Target, dephospho-CoA kinase from Bifidobacterium: MIRIALTGGIAAGKSTVSQHLRECGIAVIDYDELTHILQEPGSPAIMLLEQRFGPDVIDADGRVDRAALAARVFGGAQGDNTALADLNAIMHPLIDQLAAEAERHVLAVNPNAVIVHDIPLYADVHEHLPVTFDHVMTVEAPVSTRVQRMMRTRAMSREQALARIVNQATSEQREQLADAVIDGNAAIPDMDCQVDQLLRSWHVPMAATHAPSERL

Starting design, a 93-residue minibinder: MIKELAKVTSKKVNLAILEDEDGELILVAPKKPSGYAPILEDIEIESSVIKVKSKDKDYVLKELYKILKEKLGKKEFEKEAEKLAKKYKEKLK

In silico complex, binder last:
Amino acid sequence: MIRIALTGGIAAGKSTVSQHLRECGIAVIDYDELTHILQEPGSPAIMLLEQRFGPDVIDADGRVDRAALAARVFGGAQGDNTALADLNAIMHPLIDQLAAEAERHVLAVNPNAVIVHDIPLYADVHEHLPVTFDHVMTVEAPVSTRVQRMMRTRAMSREQALARIVNQATSEQREQLADAVIDGNAAIPDMDCQVDQLLRSWHVPMAATHAPSERL
Amino acid sequence: MIKELAKVTSKKVNLAILEDEDGELILVAPKKPSGYAPILEDIEIESSVIKVKSKDKDYVLKELYKILKEKLGKKEFEKEAEKLAKKYKEKLK
């Protein structure tokens, strides 16, 4: 089994890399998807979040009300200085448990699988992750490119895009943690080529790319 | 190209000074502190996050120090201010 971490800056092109990995037959565990699962009724997060932050952080459908939760965590003018730490202490173990379950399912089918953990906030959480990675790759692009992409594709103002970039670890911090950097400013075929070269250099077994077999 | 000239990241603050293509300095102070949980990563928190736009490098740095002083205790502020003064001078050179 080979375990790889994939991270990158917002709008740097990480989703392009993630999609290409899936097309190569590599299992991708998407930590944003795991976080969304935990927001749904019946997840273990619902009770724990309600106990810590009160019933108003759960909406009428039994889902996490993220706006209400954000207000409690970031709007703490009244001395709730542990709110963010308590939120992290609830959410990170649950995300890690779901990731471990997903990995076990992949390994049950193929004990020699290559598994990519797609972790957008890797730089923020890496010291506390319960697994180690054989390789870490990050997708990077210039700040100006990322701003333009957010403005074009997500209807953000320039100011909103700059805020999102400043909220994240710097490219330098992500690159210091990575053993490979993918140029997210390149065209998609060039990004795919960079990924293929890394996988080859790491001797990762992969399915050949990848036209579906067309039969009669 | 937009360049990052200074960055302060802690449990209490998340601040940067960026230089835009025209050489204007932008002090950005998002509401979310560093280390926030993934469940809130994509939540837009209301408010203007740009505190200062100016070509005056000393003025922008002084405004960053004001925000740090408001958000940090005295000991933490002094530590961060020393680091920023060194790094900011190097990048402006």
């Amino acid at each position: 089994m080979i375990r790889i971490a994939l991270t990158g800056g917002i709008a740097a092109g990480k989703s392009t890399v993630s999609q290409h990995l899936r097309e190569c037959g590599i299992a991708v565990i998407d930590y944003d998807e795991l976080t969304h699962i935990l927001q749904e009724p019946g997840s273990p997060a619902i009770m724990l979040l309600e106990q810590r932050f009160g019933p108003d952080v759960i909406d009428a459908d039994g889902r996490v009300d993220r706006a209400a939760l954000a207000a409690r965590v970031f709007g703490g003018a009244q001395g709730d200085n542990t709110a963010l730490a308590d939120l992290n202490a609830i959410m990170h173990p649950l995300i890690d448990q779901l990731a471990a379950e997903a990995e076990r399912h992949v390994l049950a089918v193929n004990p020699n699988a290559v598994i990519v953990h797609d972790i957008p906030l890797y730089a923020d959480v890496h010291e506390h992750l319960p697994v180690t990675f054989d390789h870490v790759m990050t997708v990077e692009a210039p700040v100006s490119t990322r701003v333009q992409r957010m403005m074009r594709t997500r209807a953000m103002s320039r100011e909103q895009a700059l805020a999102r970039i400043v909220n994240q670890a710097t490219s330098e911090q992500r690159e210091q943690l990575a053993d490979a950097v993918i140029d997210g400013n390149a065209a998609i075929p060039d990004m795919d080529c960079q990924v293929d070269q890394l996988l080859r250099s790491w001797h990762v077994p992969m399915a050949a790319t990848h036209a579906p077999s067309e039969r009669l | 190209m937009i360049k990052e000239l200074a960055k302060v990241t802690s449990k209490k603050v998340n601040l940067a000074i960026l230089e835009d293509e025209d050489g204007e300095l932008i002090l950005v102070a998002p509401k979310k502190p560093s280390g926030y949980a993934p469940i809130l990563e994509d939540i837009e928190i209301e408010s203007s996050v740009i505190k200062v736009k100016s070509k005056d490098k000393d003025y922008v740095l002084k405004e960053l120090y004001k925000i740090l002083k408001e958000k940090l205790g005295k000991k933490e502020f002094e530590k961060e201010a020393e680091k920023l003064a060194k790094k900011y001078k190097e990048k402006l050179k």

The site had two main patches. The binder's sheet, including Leu18, Val28 and Pro30, covered a target helix bearing Leu162, Ala163, Val166 and Asn167. The binder's first helix and adjoining loops met a largely nonpolar surface around target Ala70, Phe74 and Leu87, bordered by Arg66.

All structures and binding outcomes here were computed, and none was measured. Each variant was made from, and compared with, the best design so far, called the reference.

## Variant 1

I50V left predicted binding unchanged, and the starting design remained the reference. On binder strand 4, valine lay against target Glu159 as isoleucine had, suggesting that the extra carbon contributed little.

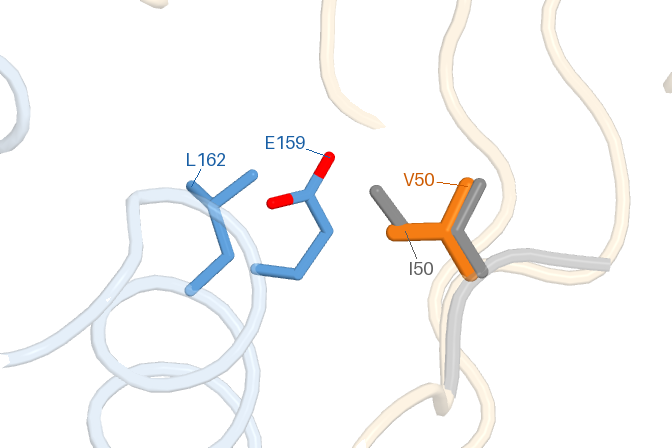
I50V near target Glu159 and Leu162, with the old side chain gray, the new one orange and target residues blue. Here and below, any dashes link polar atoms that lie close in one sampled model; some don't hold up in repeat predictions, and the text doesn't count them.

## Variant 2

E4T+L40M was predicted to be tolerated but was not adopted. In binder helix 1, Met40 kept leucine's contacts with target Leu69, Ala70, Val73, Phe74 and Leu87, losing that with Arg66. A flexible nonpolar chain apparently suited this surface. Binder position 4 stayed peripheral.

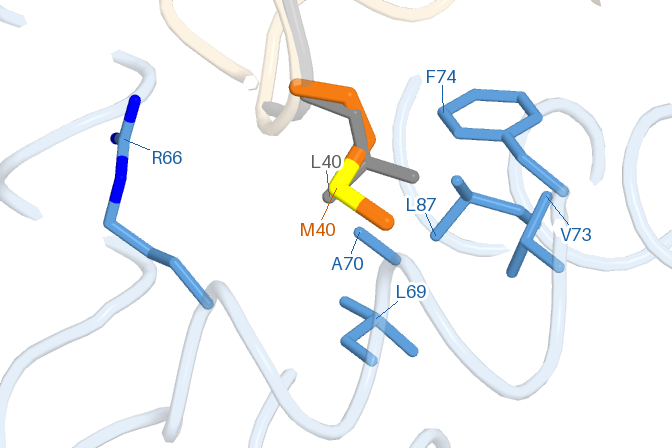
L40M among target Arg66, Leu69, Ala70, Val73, Phe74 and Leu87.

## Variant 3

L40D gave a poorer predicted binder and was discarded. The complex could not be modelled reliably. Aspartate would place a charge where binder Leu40 had met nonpolar side chains, a likely reason for the loss.

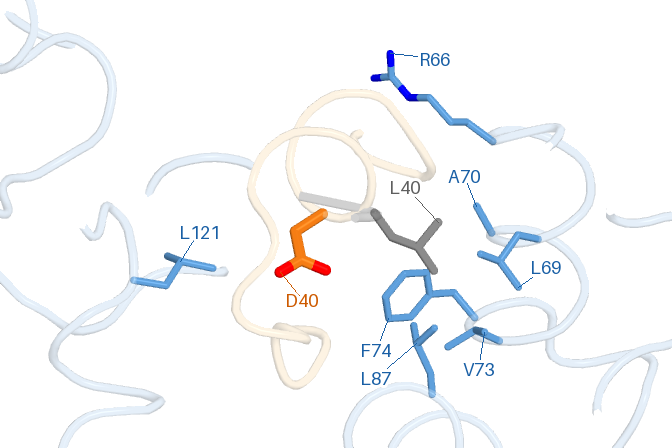
L40D with target Leu69, Val73, Phe74 and Leu87.

## Variant 4

N14K+V28R+I39S+D42R ranked far worse, and its placement was uncertain. In the reference, binder Asn14 hydrogen-bonded to target Val166 and Asn167, binder Val28 and Ile39 made nonpolar contacts, and binder Asp42 paired with target Arg66. Charge reversal at position 42 may have caused repulsion, but no mutation was isolated.

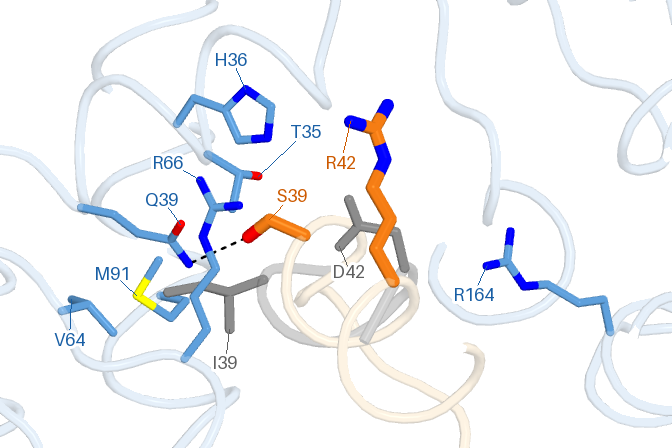
I39S and D42R with target Thr35, Val64, Arg66, Met91 and Arg164.

## Variant 5

Predicted binding was reduced by P33L+L40V. Binder Pro33 and Leu40 had both rested against target Phe74, and the variant yielded no dependable arrangement. Valine may have been too short to replace leucine, although the loop mutation could also have been responsible.

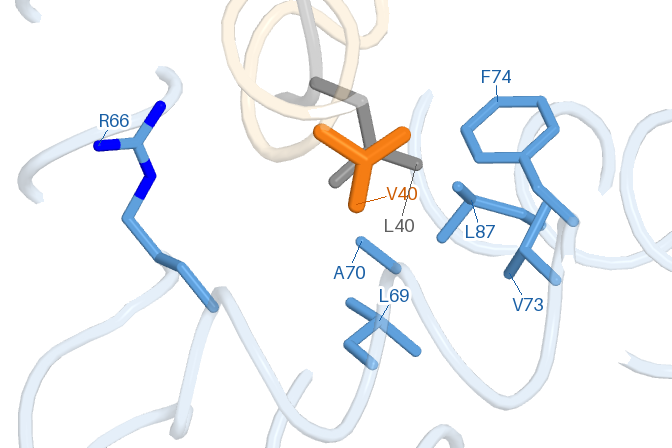
L40V with target Leu69, Ala70, Phe74 and Leu87.

## Variant 6

I2F+E21R+I39V+E44D was predicted to bind much more weakly. Its contacts could not be assigned with confidence. E21R removed the acid that had paired with target Arg158, a plausible cost. The other mutations altered binder residues that had met target Val143 (position 2), the Leu69 and Met91 region (39), and Gln160 (44).

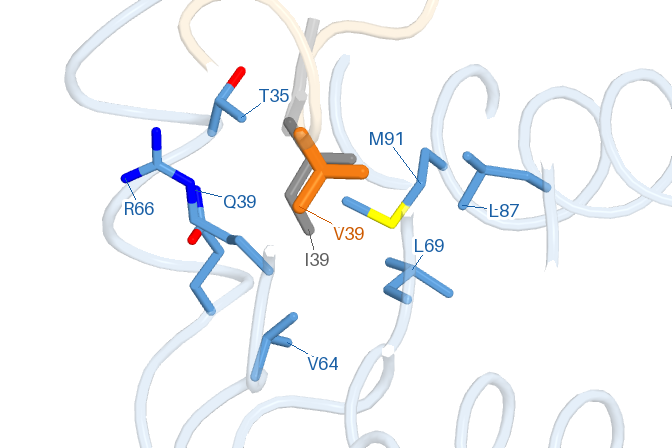
I39V with target Thr35, Val64, Leu69, Leu87 and Met91.

## Variant 7

With E41W, predicted binding was essentially unchanged, so the reference stood. Binder Trp41 retained the contact with target Leu121 and also reached Ile10, while binder Pro33 lost target Phe74. The gain and loss may have offset each other.

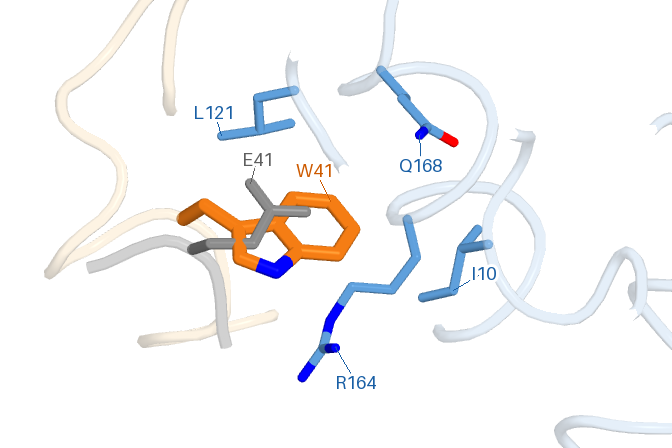
E41W with target Ile10, Leu121, Arg164 and Gln168.

## Variant 8

L18E+D20E+P33S+V49E ranked worse and could not be positioned reliably. Binder Leu18, Pro33 and Val49 had contacted target Leu162, Phe74 and Ala163, respectively, while binder Asp20 only grazed target Arg158. Making those nonpolar contacts polar or charged probably contributed.

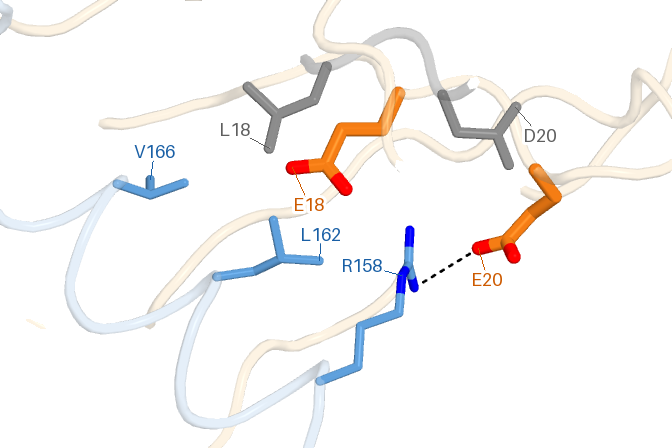
L18E and D20E with target Arg158, Leu162 and Val166.

## Variant 9

L18F+D42E was a far better predicted binder and became the reference. On binder strand 2, leucine had reached only target Leu162, whereas phenylalanine spanned Val143, Leu162 and Val166. Binder Glu42 only skimmed target Arg66 and Arg164 in this model, without aspartate's salt bridge to Arg66. Wider nonpolar coverage by the ring was a plausible explanation, but neither mutation was tested alone.

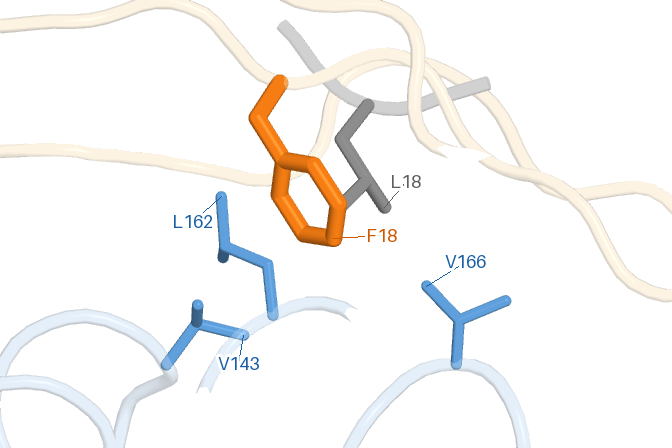
L18F with target Val143, Leu162 and Val166.

## Variant 10

P30V improved predicted binding and was carried forward. On binder strand 3, valine contacted target Ala163 as well as Val166 and Asn167. Binder Lys7 and Asn14 gained hydrogen bonds to the target backbone, though some contacts elsewhere lapsed. Valine suits a strand better than proline and may have helped seat the sheet.

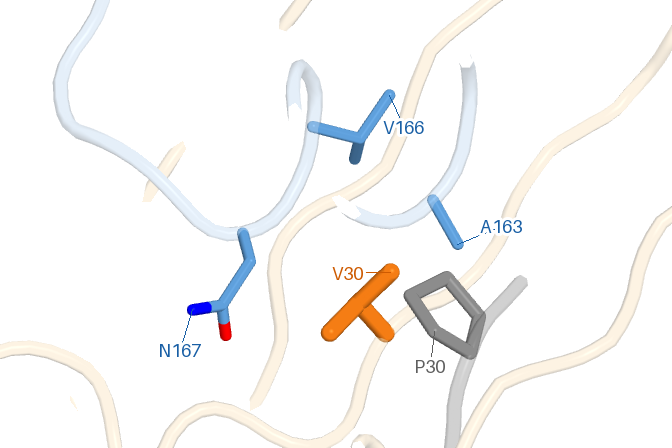
P30V with target Ala163, Val166 and Asn167.

## Variant 11

T9S+A16M+G35Y+E42Q was predicted to be strongly damaging. Binder position 9 lost its hydrogen bond to target Gln173. Binder Glu42, which in the current reference formed a salt bridge with target Arg66 and a backbone hydrogen bond with Arg164, gave way to a glutamine that made neither. Binder Met16 stayed on target Val166, and the new tyrosine scarcely reached target Leu121. The lost polar contacts offered a likely explanation.

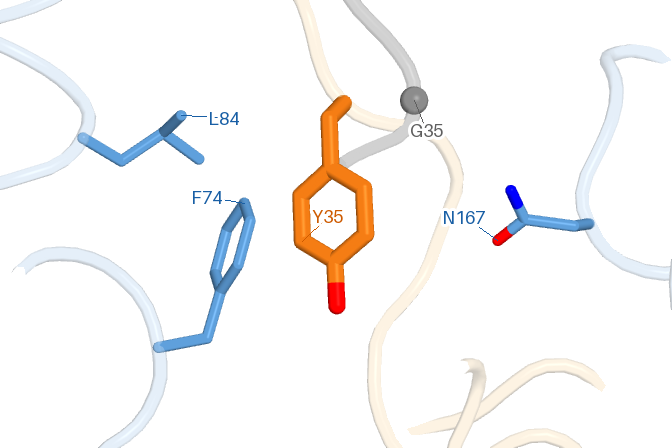
G35Y with target Phe74, Leu84 and Asn167.

## Variant 12

E4K+K7R+V30P+A37G ranked far worse. Restoring binder Pro30 removed its contact with target Ala163, and binder Gly37 lost alanine's contact with target Leu87. Binder Arg7 still hydrogen-bonded to the target backbone, and Lys4 gained a salt bridge to target Glu172. The result fitted a preference for valine at position 30, though the other mutations may have contributed.

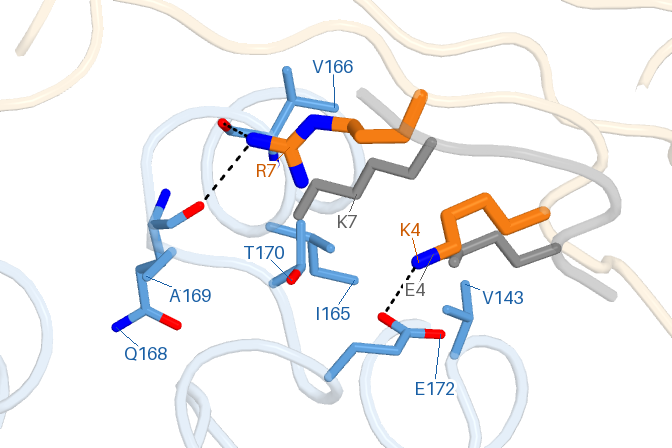
K7R and E4K with target Val166, Gln168, Thr170 and Glu172.

## Variant 13

S47L was predicted to bind more weakly. On binder strand 4, leucine sat against target Ala163, which serine had only brushed. That added contact did not explain the decline.

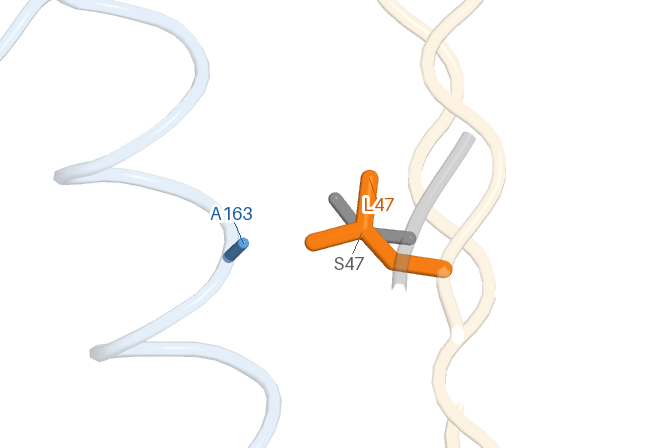
S47L beside target Ala163.

## Variant 14

I2V+L40F reduced predicted binding. Binder Phe40 lost leucine's contact with target Val73, and binder position 2 shifted from target Arg158 to Ser144 and Val147. Binder Asn14, Pro38 and Ile39 also lost contacts. The rigid ring may have fitted less well than leucine or methionine, but its effect was not separated from that of I2V.

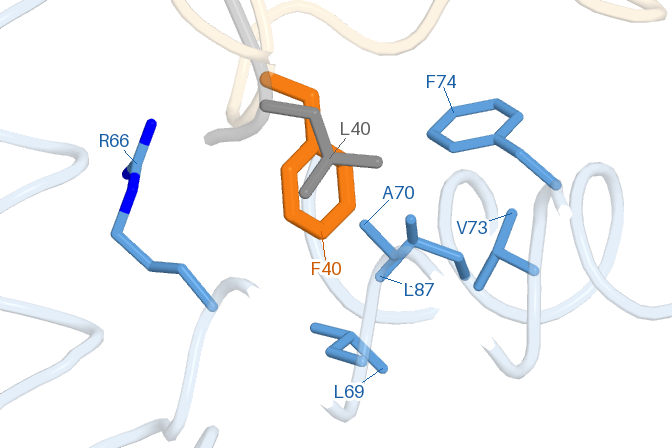
L40F among target Leu69, Ala70, Val73, Phe74 and Leu87.

## Variant 15

K7I+P33I+I39Q+E41Q was predicted to be advantageous and became the reference. Binder Ile33 stayed against target Phe74 and added a backbone hydrogen bond to Asn167, while binder Ile43 also reached target Phe74. Binder Ile7 lay on target Val166 and Thr170 without lysine's hydrogen bonds. Binder Gln39 gave up isoleucine's extensive contacts, and position 41 stayed marginal. The loop gains may have outweighed the losses, but the contacts explained the result only partly.

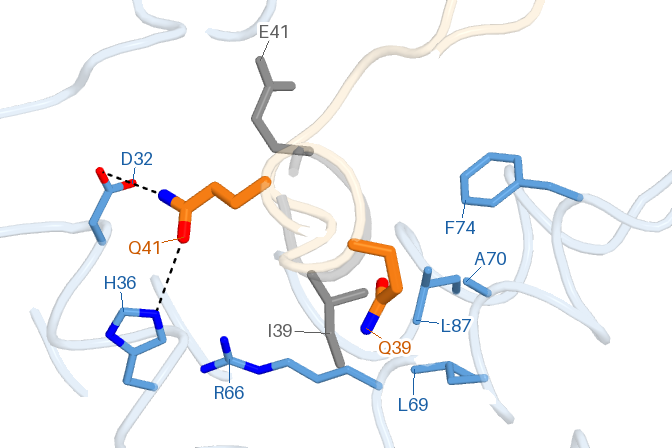
I39Q and E41Q near target Arg66, Leu69, Phe74 and Leu87, with the old binder laid onto the new pose.

## Variant 16

A16I+E42K produced a much poorer predicted binder. Binder Lys42 lost the salt bridge to target Arg66 and brought a positive charge close to Arg164. Binder Ile16 added target Leu162 to its contact with Val166, but neighboring binder Phe18 lost target Val143 and Val166. Both repulsion and crowding were plausible causes.

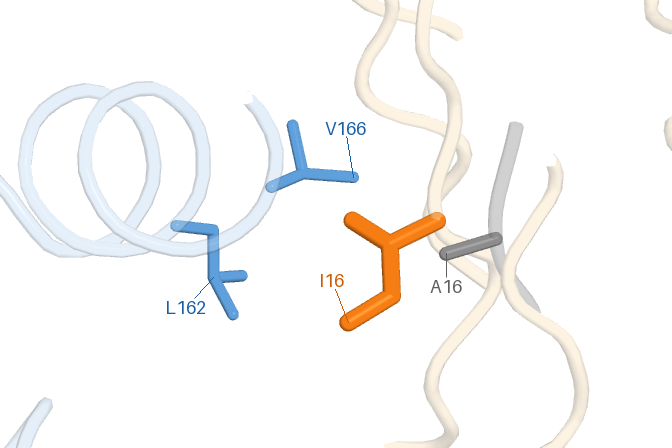
A16I with target Leu162 and Val166.

## Variant 17

I43V was predicted to be tolerated, and the reference was retained. In this binder loop, valine preserved the contacts with target Ala70 and Phe74 and the backbone hydrogen bond to Arg164, so the smaller side chain appeared sufficient.

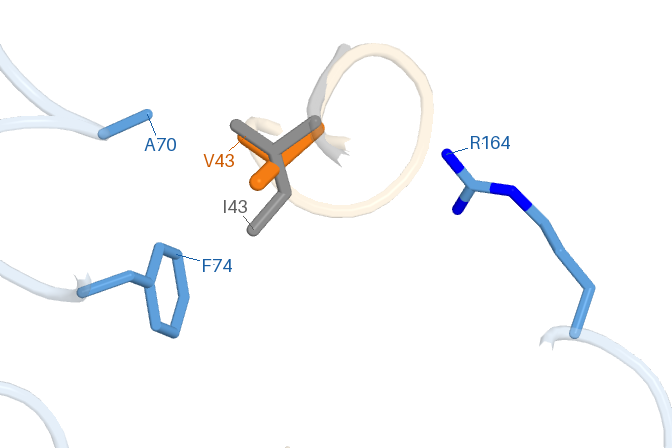
I43V with target Ala70, Phe74 and Arg164.

## Final design

Variant 15 was the best design and a far better predicted binder than the start. It carried K7I+L18F+P30V+P33I+I39Q+E41Q+D42E.

Final sequence: MIKELAIVTSKKVNLAIFEDEDGELILVAVKKISGYAPQLQEIEIESSVIKVKSKDKDYVLKELYKILKEKLGKKEFEKEAEKLAKKYKEKLK

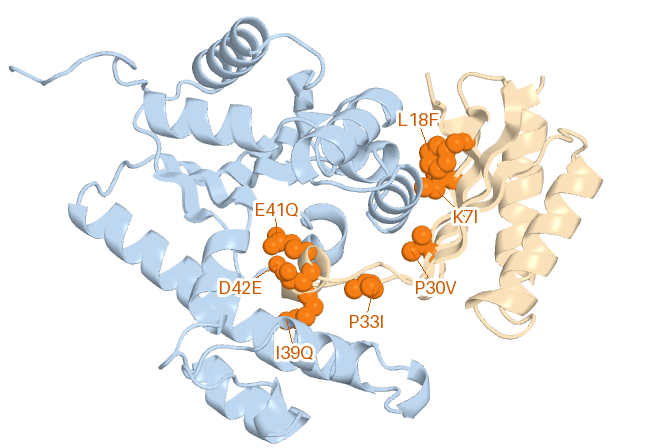
The final complex, with the target pale blue, the binder pale orange and side chains that differ from the start as orange spheres.

## What the predictions favored

The predictions favored a nonpolar sheet face over target Val143, Leu162, Ala163 and Val166, built from an aromatic binder Phe18, branched Ile7, Val28 and Val30, and a small Ala16. Only Val30 was shown to help on its own. Branched nonpolar loop residues covered target Phe74: isoleucine at binder position 33, and isoleucine or valine at 43. Leucine or methionine was preferred at binder position 40 in earlier references, although Leu40 was not among the final model's main contacts.

Around these patches, the favored designs kept acids at binder positions 21 and 42, facing target Arg158 and Arg66. They also kept hydrogen bonds from binder Thr9 to target Gln173 and from binder Asn14 to the backbone of target Val166 and Asn167.

The predictions argued directly against binder Asp40, Leu47 and Pro30. Less directly, through combined mutations, they disfavored charges on the nonpolar sheet face, added bulk at position 16, and loss of the negative charge at position 21 or 42.